# Replacements in a minibinder against a MoaD/ThiS family protein

The binder covers a surface formed by the strands and loops of a MoaD/ThiS family protein from Chitinophagaceae. Nonpolar side chains occupy the middle of this surface, with a lysine- and arginine-bearing loop to one side and the C-terminal tail nearby. All structures and binding effects here are inferred by computation, not measured.

Target sequence: MPLTVSLFGQLSDITGSNIIEVENVIDTNSLINNIKERFPLIKDNKFAVAVDKKIIRENTLLTEQSLVALLPPFSGG

Starting binder, 70 residues: DVRRELRRLARRFRREYRRARRREGRPGFDEDTIELYEYLLGLASDDAIDGMSEDQARNLVRFLEEILRD

Predicted complex (target, then binder):
């Protein structure tokens, strides 16, 4: 089953969607690599990863129930 | 009116942020959760809400509701 990822700010502009589906990922490192391959312009942007109501700072396991978002850095605009 | 709903949720979320700051260090209120709240408050500022599309606003409402569901 695919994992859904919510995208905000300029990140959703890069992907063309506020929500994307990602398949066959077991952790956040794999998720991010998948997204960067699908949407190369993501590499040029800094972002934070949130899983299950937390900003994560290290590789984190994911399930189909994980609540995942990519958040642009807050810069006032 | 999705922007009105988003502003209402943002105010509620700001109250939750203040509560979380007072409880920092307790289970469920760690630094990573507080940091997420700070990101979301920035995305839901009055200026940001005025500048986003309705679809972007709807997406943020949905996400905030998920965060608040508990």
């Amino acid at each position: 089953m695919p994992l859904t990822v919510s995208l905000f700010g300029q990140l959703s502009d890069i992907t063309g969607s506020n929500i994307i589906e990602v398949e066959n990922v077991i952790d956040t490192n794999s998720l991010i690599n998948n997204i960067k391959e699908r949407f190369p312009l993501i590499k040029d942007n800094k972002f934070a990863v949130a899983v299950d109501k937390k900003i994560i700072r290290e590789n984190t396991l994911l399930t189909e129930q994980s609540l995942v978002a990519l958040l642009p850095p807050f810069s006032g605009g | 009116d999705v922007r009105r709903e988003l502003r209402r949720l943002a105010r509620r979320f700001r109250r939750e942020y203040r509560r979380a700051r007072r409880r920092e260090g307790r289970p469920g209120f760690d630094e990573d959760t507080i940091e997420l709240y700070e990101y979301l408050l920035g995305l839901a500022s009055d200026d940001a809400i005025d500048g986003m599309s309705e679809d972007q606003a709807r997406n943020l409402v949905r996400f905030l509701e998920e965060i608040l569901r508990d």

At the start, binder helix 2 runs from target K53, K54, I55 and R57 across to L71, P72 and P73. Binder helix 4 lies over target F8 and the neighboring strands. Each candidate is built on the working design, the best so far, and compared with it.

## Candidate 1: G42->D

Flagging G42->D: probably tighter than the starting design, by prediction. The glycine in binder helix 2 only grazes target F74. Aspartate rests against that ring and hydrogen bonds to both the backbone and side chain of target S75, while binder E38 and Y39 also gain contact with F74. The carboxylate plausibly holds the target's tail against the helix. D42 enters the working design.

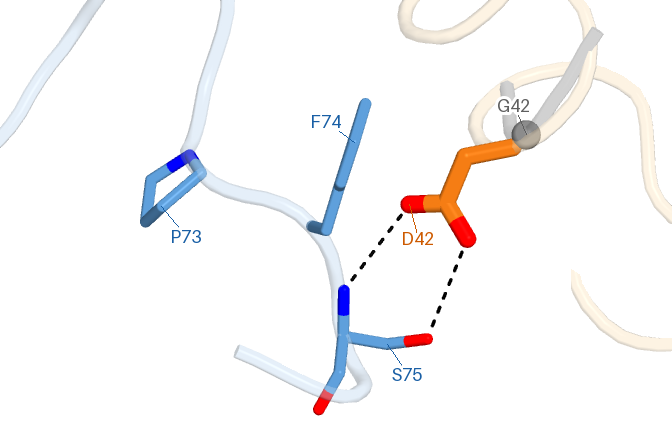
G42->D near target P73, F74 and S75, with the old side chain gray, the new one orange and target residues blue. Here and below, any dashes link polar atoms that lie close in one sampled model; a bond that most other predictions lack is treated as absent in the text.

## Candidate 2: F63->W

Once F63->W is made, the predicted interaction with the target is undermined. In helix 4, phenylalanine lies against target F8, L67 and A69. Tryptophan keeps these partners, reaches target S6 and V68, and hydrogen bonds to S6, but binder N59 loses its bond to the backbone of target L7. The larger ring may disturb the seating of the helix despite its extra contacts. F63 stays.

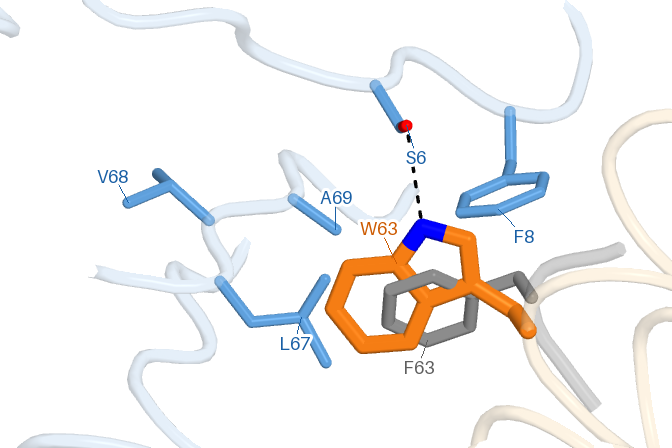
F63->W among target S6, F8, L67, V68 and A69.

## Candidate 3: N59->H

Carrying N59->H, the binder is predicted to engage the target more strongly than the working design does. Asparagine, in helix 4, touches target N18 and hydrogen bonds to the backbone of L7. Histidine bonds to the N18 backbone instead and spreads over target S6, F8, N18 and I19. A flat ring that can also hydrogen bond seems suited to this partly polar, partly oily patch. H59 is carried forward.

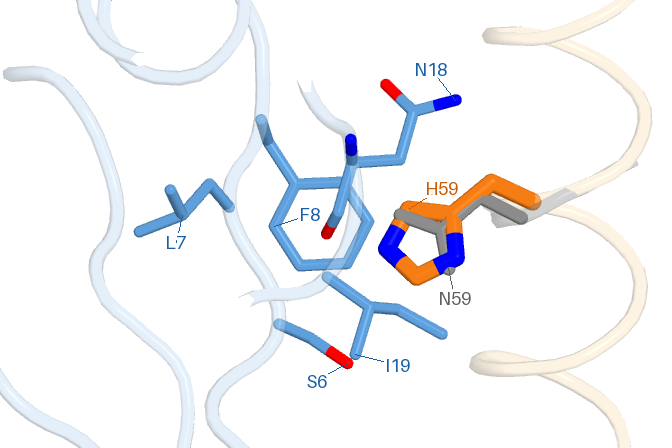
N59->H beside target S6, L7, F8, N18 and I19.

## Candidate 4: D47->R + G51->R

The prediction for D47->R + G51->R is probably tighter binding than the working design. Both positions are in binder helix 3, and neither contacts the target consistently before or after. Elsewhere, binder T33 gains a hydrogen bond to target K54. Altered charge or helix stability could contribute, but the contacts give no direct explanation, and neither replacement can be credited alone. Both join the working design.

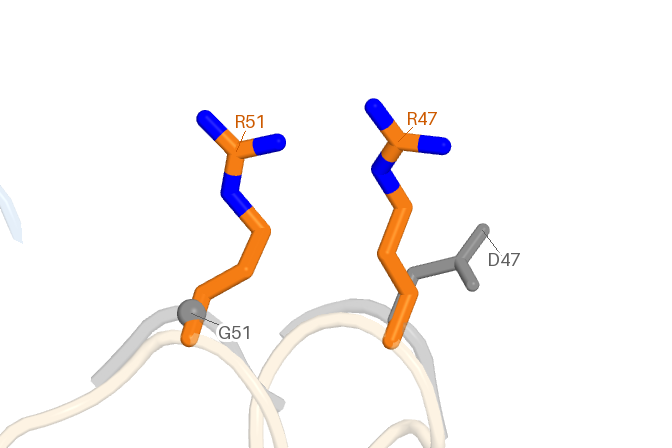
D47->R + G51->R, with no target residue close enough to be drawn.

## Candidate 5: L40->Y

With L40->Y in place, the modelled interaction is greatly weakened. The helix 2 leucine just brushes target L71, whereas tyrosine presses against F8 and L71. Binder E66 trades its contact with target L67 for a backbone bond to K53. Meanwhile, binder D32 loses its backbone pairing with target I55, and binder T33 its bond to the K53 backbone. The ring may wedge the helix out of position. L40 is kept.

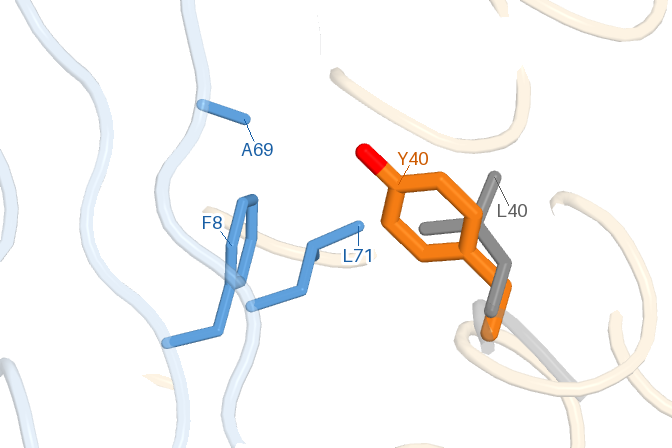
L40->Y near target F8, A69 and L71.

## Candidate 6: Y39->I

The Y39->I binder forms a weaker predicted interaction than the working design. From helix 2, tyrosine spans target A48, I55, L71 and F74. Isoleucine retains all but A48. Binder T33 also loses its bond to the target K53 backbone, and binder F63 its contact with target S6. Nonpolar character alone appears insufficient, perhaps because a short, branched side chain cannot fill the same space. Y39 remains.

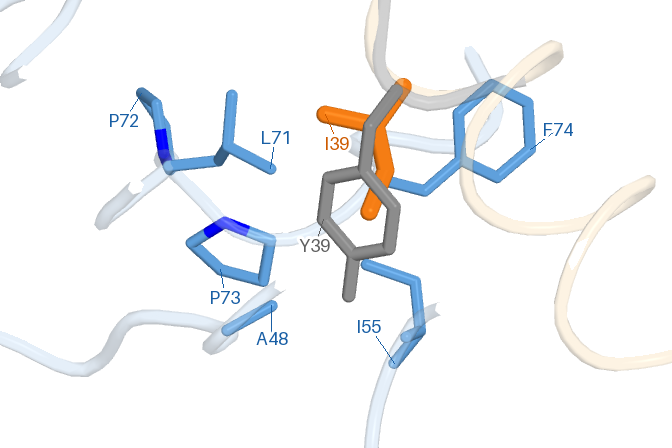
Y39->I among target A48, I55, L71 and F74.

## Candidate 7: I67->W

Flagging I67->W: probably much looser than the working design in the model. Near the end of helix 4, both side chains lie against target K53, and the backbone hydrogen bond to that lysine persists. Binder D70 gains a salt bridge to K53, while binder T33 loses its bond to target K54. These changes hardly account for so large a drop, though the indole may crowd the loop. I67 is retained.

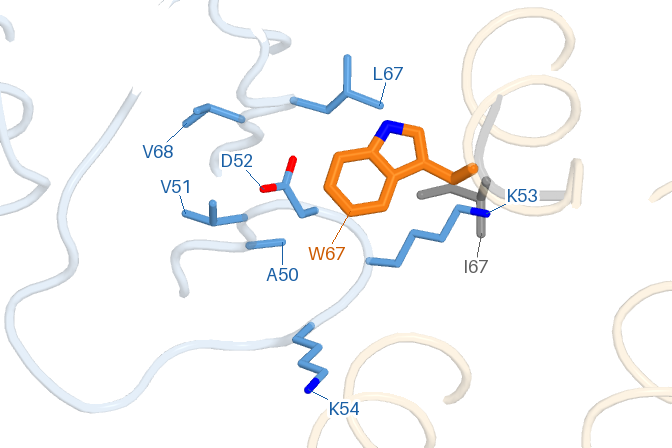
I67->W beside target A50, D52, K53, K54 and L67.

## Candidate 8: D55->T + F63->M

Once D55->T + F63->M is made, computed binding weakens. In helix 4, binder position 55 goes from a glancing contact with target N18 to a backbone hydrogen bond. Methionine at 63 keeps target F8 but gives up S6, L67 and A69. Binder E66 shifts from target L67 to K53, and binder T33 loses its bonds to target K53 and K54. Losing the broad ring is a plausible cause, although the replacements are not separated. Neither is adopted.

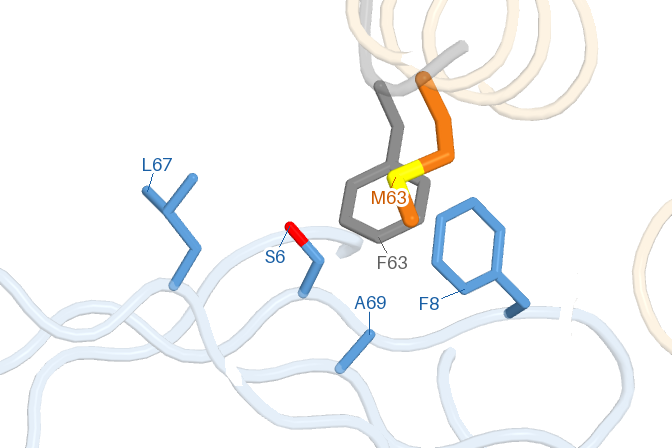
F63->M near target S6, F8, L67 and A69.

## Candidate 9: E35->K + L43->K

Carrying E35->K + L43->K, the binder has a far weaker predicted interaction than the working design. Both sites are in helix 2. Lysine at 35 still touches target I55, but substitutes a like charge for the salt bridge to R57. Lysine at 43 abandons target F8 and P72 for a hydrogen bond to the P73 backbone. Binder D32, T33 and Y39 also lose contacts around target K54 and I55. Either lysine could be costly, and both are dropped.

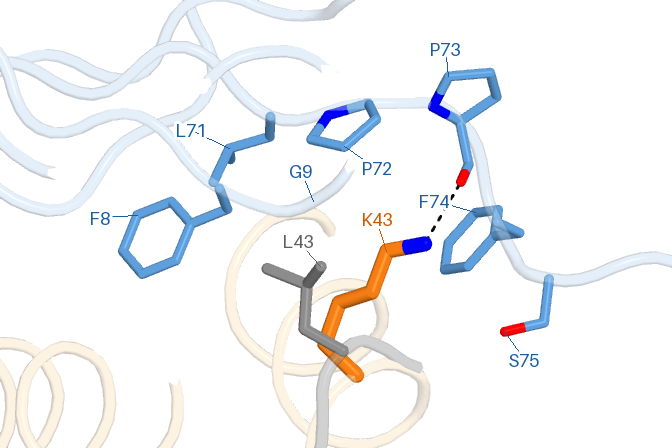
L43->K near target F8, L71, P72 and P73.

## Candidate 10: G28->E + R69->D

G28->E + R69->D probably binds more loosely than the working design, according to the prediction. Both sites are in binder loops. Glycine 28 skims target K54, while glutamate finds no lasting partner. Aspartate at 69 preserves the backbone bond to target K53, and binder T33 loses its bond to K54. Although the target loop is basic, neither acid forms a salt bridge. The contacts leave the decline largely unexplained, and the pair is set aside.

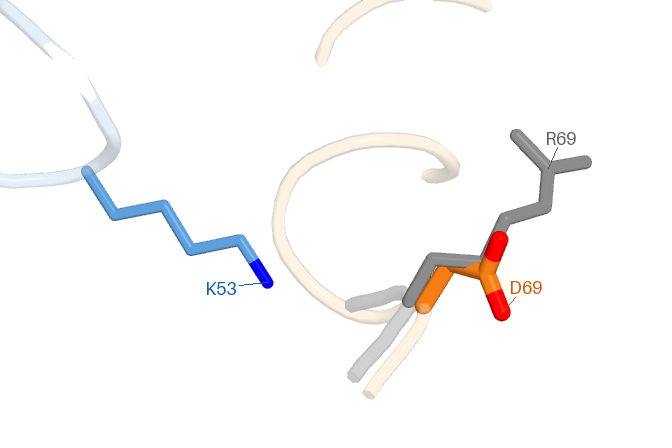
R69->D beside target K53.

## Candidate 11: L43->R

Once L43->R is made, the predicted interaction is severely undermined. Arginine keeps the leucine's contact with target P72 but loses F8. New contacts from binder L36 to target A50 and from binder Y39 to target P73 do not compensate, and the bond from binder T33 to target K54 disappears. As with the earlier lysine, a charged side chain seems a poor substitute for leucine against the F8 ring. L43 stays.

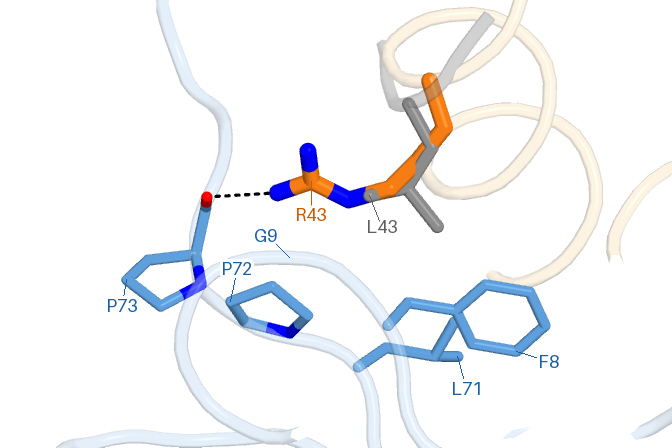
L43->R among target F8, G9, L71, P72 and P73.

## Candidate 12: L60->H

The L60->H binder is expected to hold the target far less well than the working design. Leucine and histidine both reach target F8 from helix 4, but binder D42 loses its bond to the target S75 side chain, and binder T33 its bond to target K54. The contact at position 60 does not itself explain the drop. Burying polar ring nitrogens without partners may be the cost. L60 is kept.

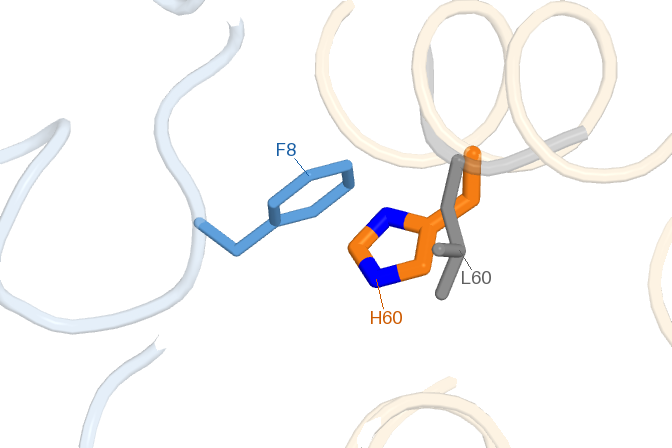
L60->H beside target F8.

## Candidate 13: L40->F

Flagging L40->F: a probable loosening of predicted binding relative to the working design. Like tyrosine, phenylalanine reaches target F8 and L71, and binder D30 gains contact with target K54. However, binder I67 no longer rests on target K53, and binder T33 loses its K54 bond. Both aromatics fare worse than leucine, suggesting too little room for a ring. Tyrosine's hydroxyl may account for its larger penalty. L40 remains.

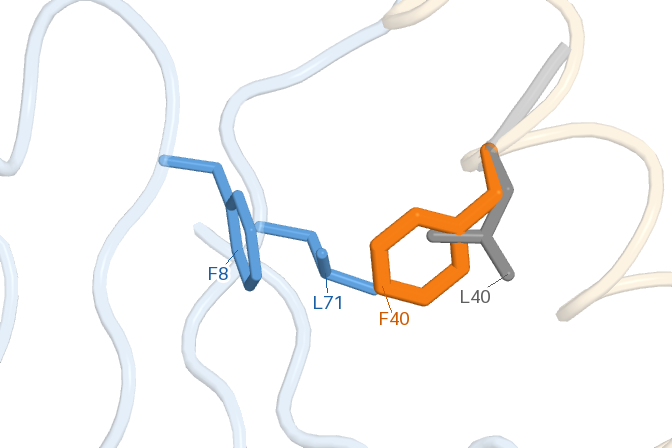
L40->F against target F8 and L71.

## Candidate 14: G28->Q + F63->S

After G28->Q + F63->S, the modelled interaction is much weaker. Glutamine in the binder loop gives up glycine's faint contact with target K54. Serine at 63 touches only target F8, leaving S6, L67 and A69. Binder E66 also leaves target L67, and binder I67 loses its backbone bond to target K53. A small polar residue likely leaves this patch poorly covered, though the glutamine may contribute. Neither is carried forward.

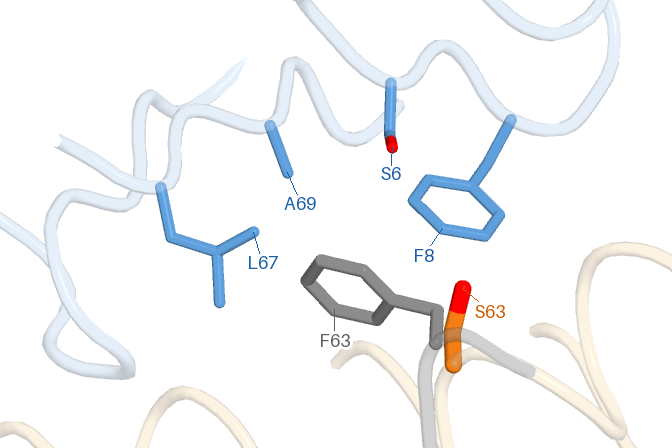
F63->S near target S6, F8, L67 and A69.

## Candidate 15: Y39->A + I67->V

Carrying Y39->A + I67->V, the binder falls below the working design in predicted strength. Alanine retains target F74 but cannot reach A48, I55 or L71. Valine keeps the backbone bond to target K53 while losing the side-chain contact. Binder E35 picks up target F74, and the bond from binder T33 to target K54 is lost. Both replacements remove nonpolar surface, so either may be responsible. The working design is unchanged.

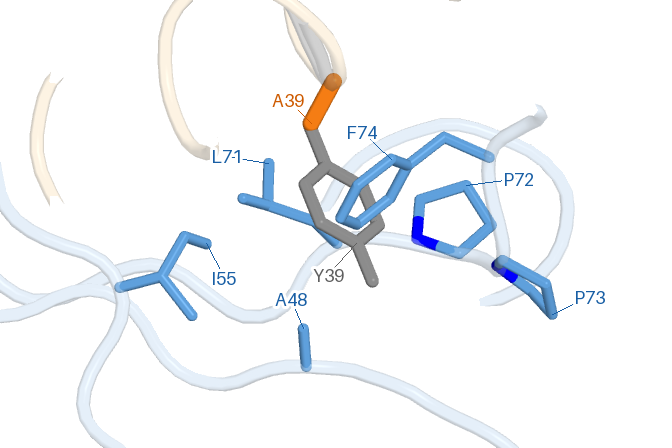
Y39->A near target A48, I55, L71 and F74.

## Candidate 16: Y39->A

On its own, Y39->A also gives probably looser predicted binding than the working design. Alanine again touches only target F74, which binder E35 now reaches too. Removing the ring is therefore enough to lower the prediction, presumably by uncovering target A48, I55 and L71. The valine's share in the previous candidate remains uncertain. Y39 is retained.

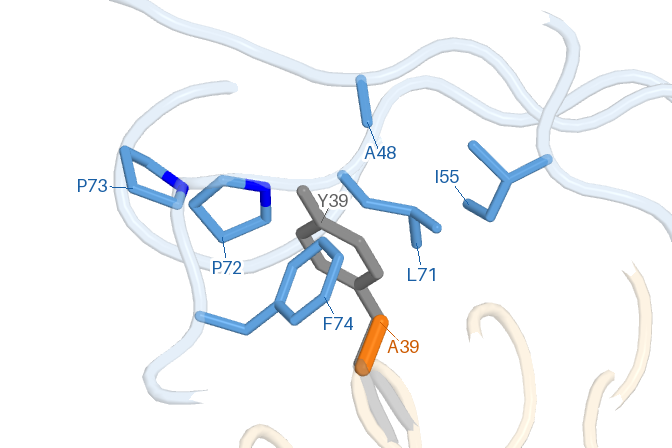
Y39->A as a single replacement, with target A48, I55, L71 and F74.

## Candidate 17: L36->M + I67->A

Once L36->M + I67->A is made, computed binding drops sharply. Methionine in helix 2 preserves the leucine's contacts with target K53 and I55. Alanine at 67 loses the backbone bond and only grazes K53, while binder T33 loses its bonds to target K53 and K54. The grip on this loop appears to slacken, although neither replacement is isolated. Both are discarded.

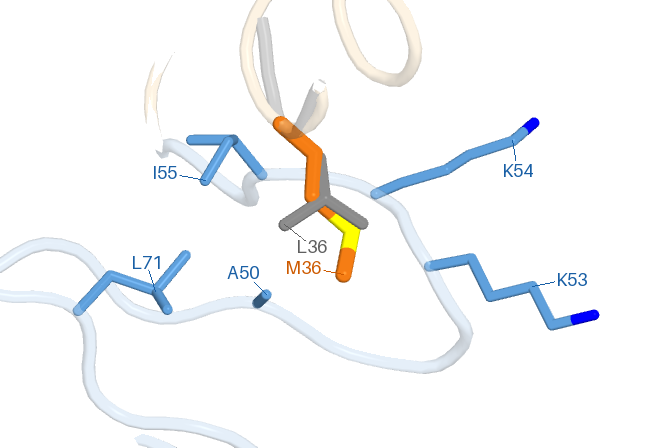
L36->M near target A50, K53, K54, I55 and L71.

## Candidate 18: Y39->R + E66->D

With Y39->R + E66->D, the predicted interaction is weaker than that of the working design. Arginine reaches target A48, L71 and F74 and hydrogen bonds to the P72 backbone, but misses I55. In helix 4, the shorter aspartate leaves target L67 and only skims K53. Binder R69 and T33 lose their bonds to target K53 and K54, respectively. Reduced nonpolar coverage at either site could explain the result. Neither is kept.

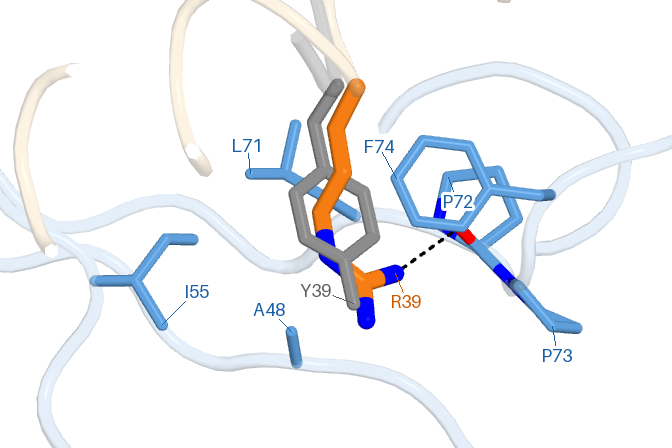
Y39->R among target A48, I55, L71, P72 and F74.

## The resulting design

The best design is candidate 4, carrying G42->D + D47->R + G51->R + N59->H. It is predicted to bind far better than the start, with a confidently modelled interface that also includes hydrogen bonds from binder Q56 to target S12 and D13.

Final binder sequence: DVRRELRRLARRFRREYRRARRREGRPGFDEDTIELYEYLLDLASDRAIDRMSEDQARHLVRFLEEILRD

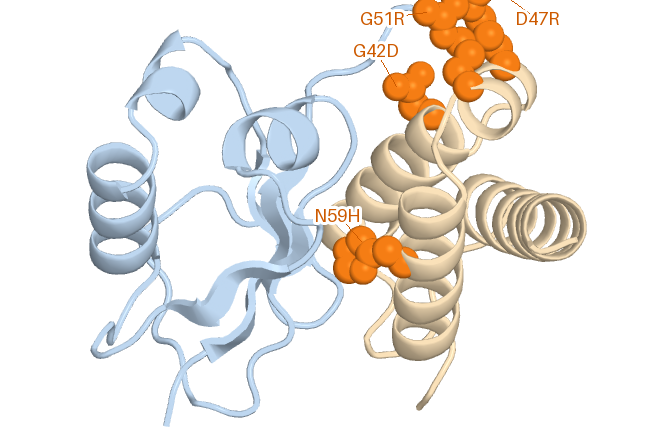
The whole final complex, with the target pale blue, the binder pale orange and side chains that differ from the start shown as orange spheres.

## What the predictions favor against this target

At the center, the predictions favor well-fitted nonpolar side chains. Binder L43 and L60 cover target F8, binder F63 spans target S6, F8, L67 and A69, and binder Y39 bridges target A48, I55, L71 and F74. Charge at 43 and histidine at 60 are best avoided, and no tested alternative at 39 or 63 improves on the original rings, though several came in pairs. Extra bulk at 40, 63 or 67 scores worse even when it adds contacts.

At the edges, the favored residues combine surface contact with hydrogen bonding: binder D42 at target F74 and S75, and binder H59 at target N18 and its neighbors. Along the target's basic loop, the favored design keeps binder D30 and E35 paired with target K54 and R57, binder D32 and T33 hydrogen bonded to the backbone, and binder L36 and I67 against target K53. Most of these positions were not tested singly. The two arginines in binder helix 3 are favored as a pair, for reasons the contacts do not reveal.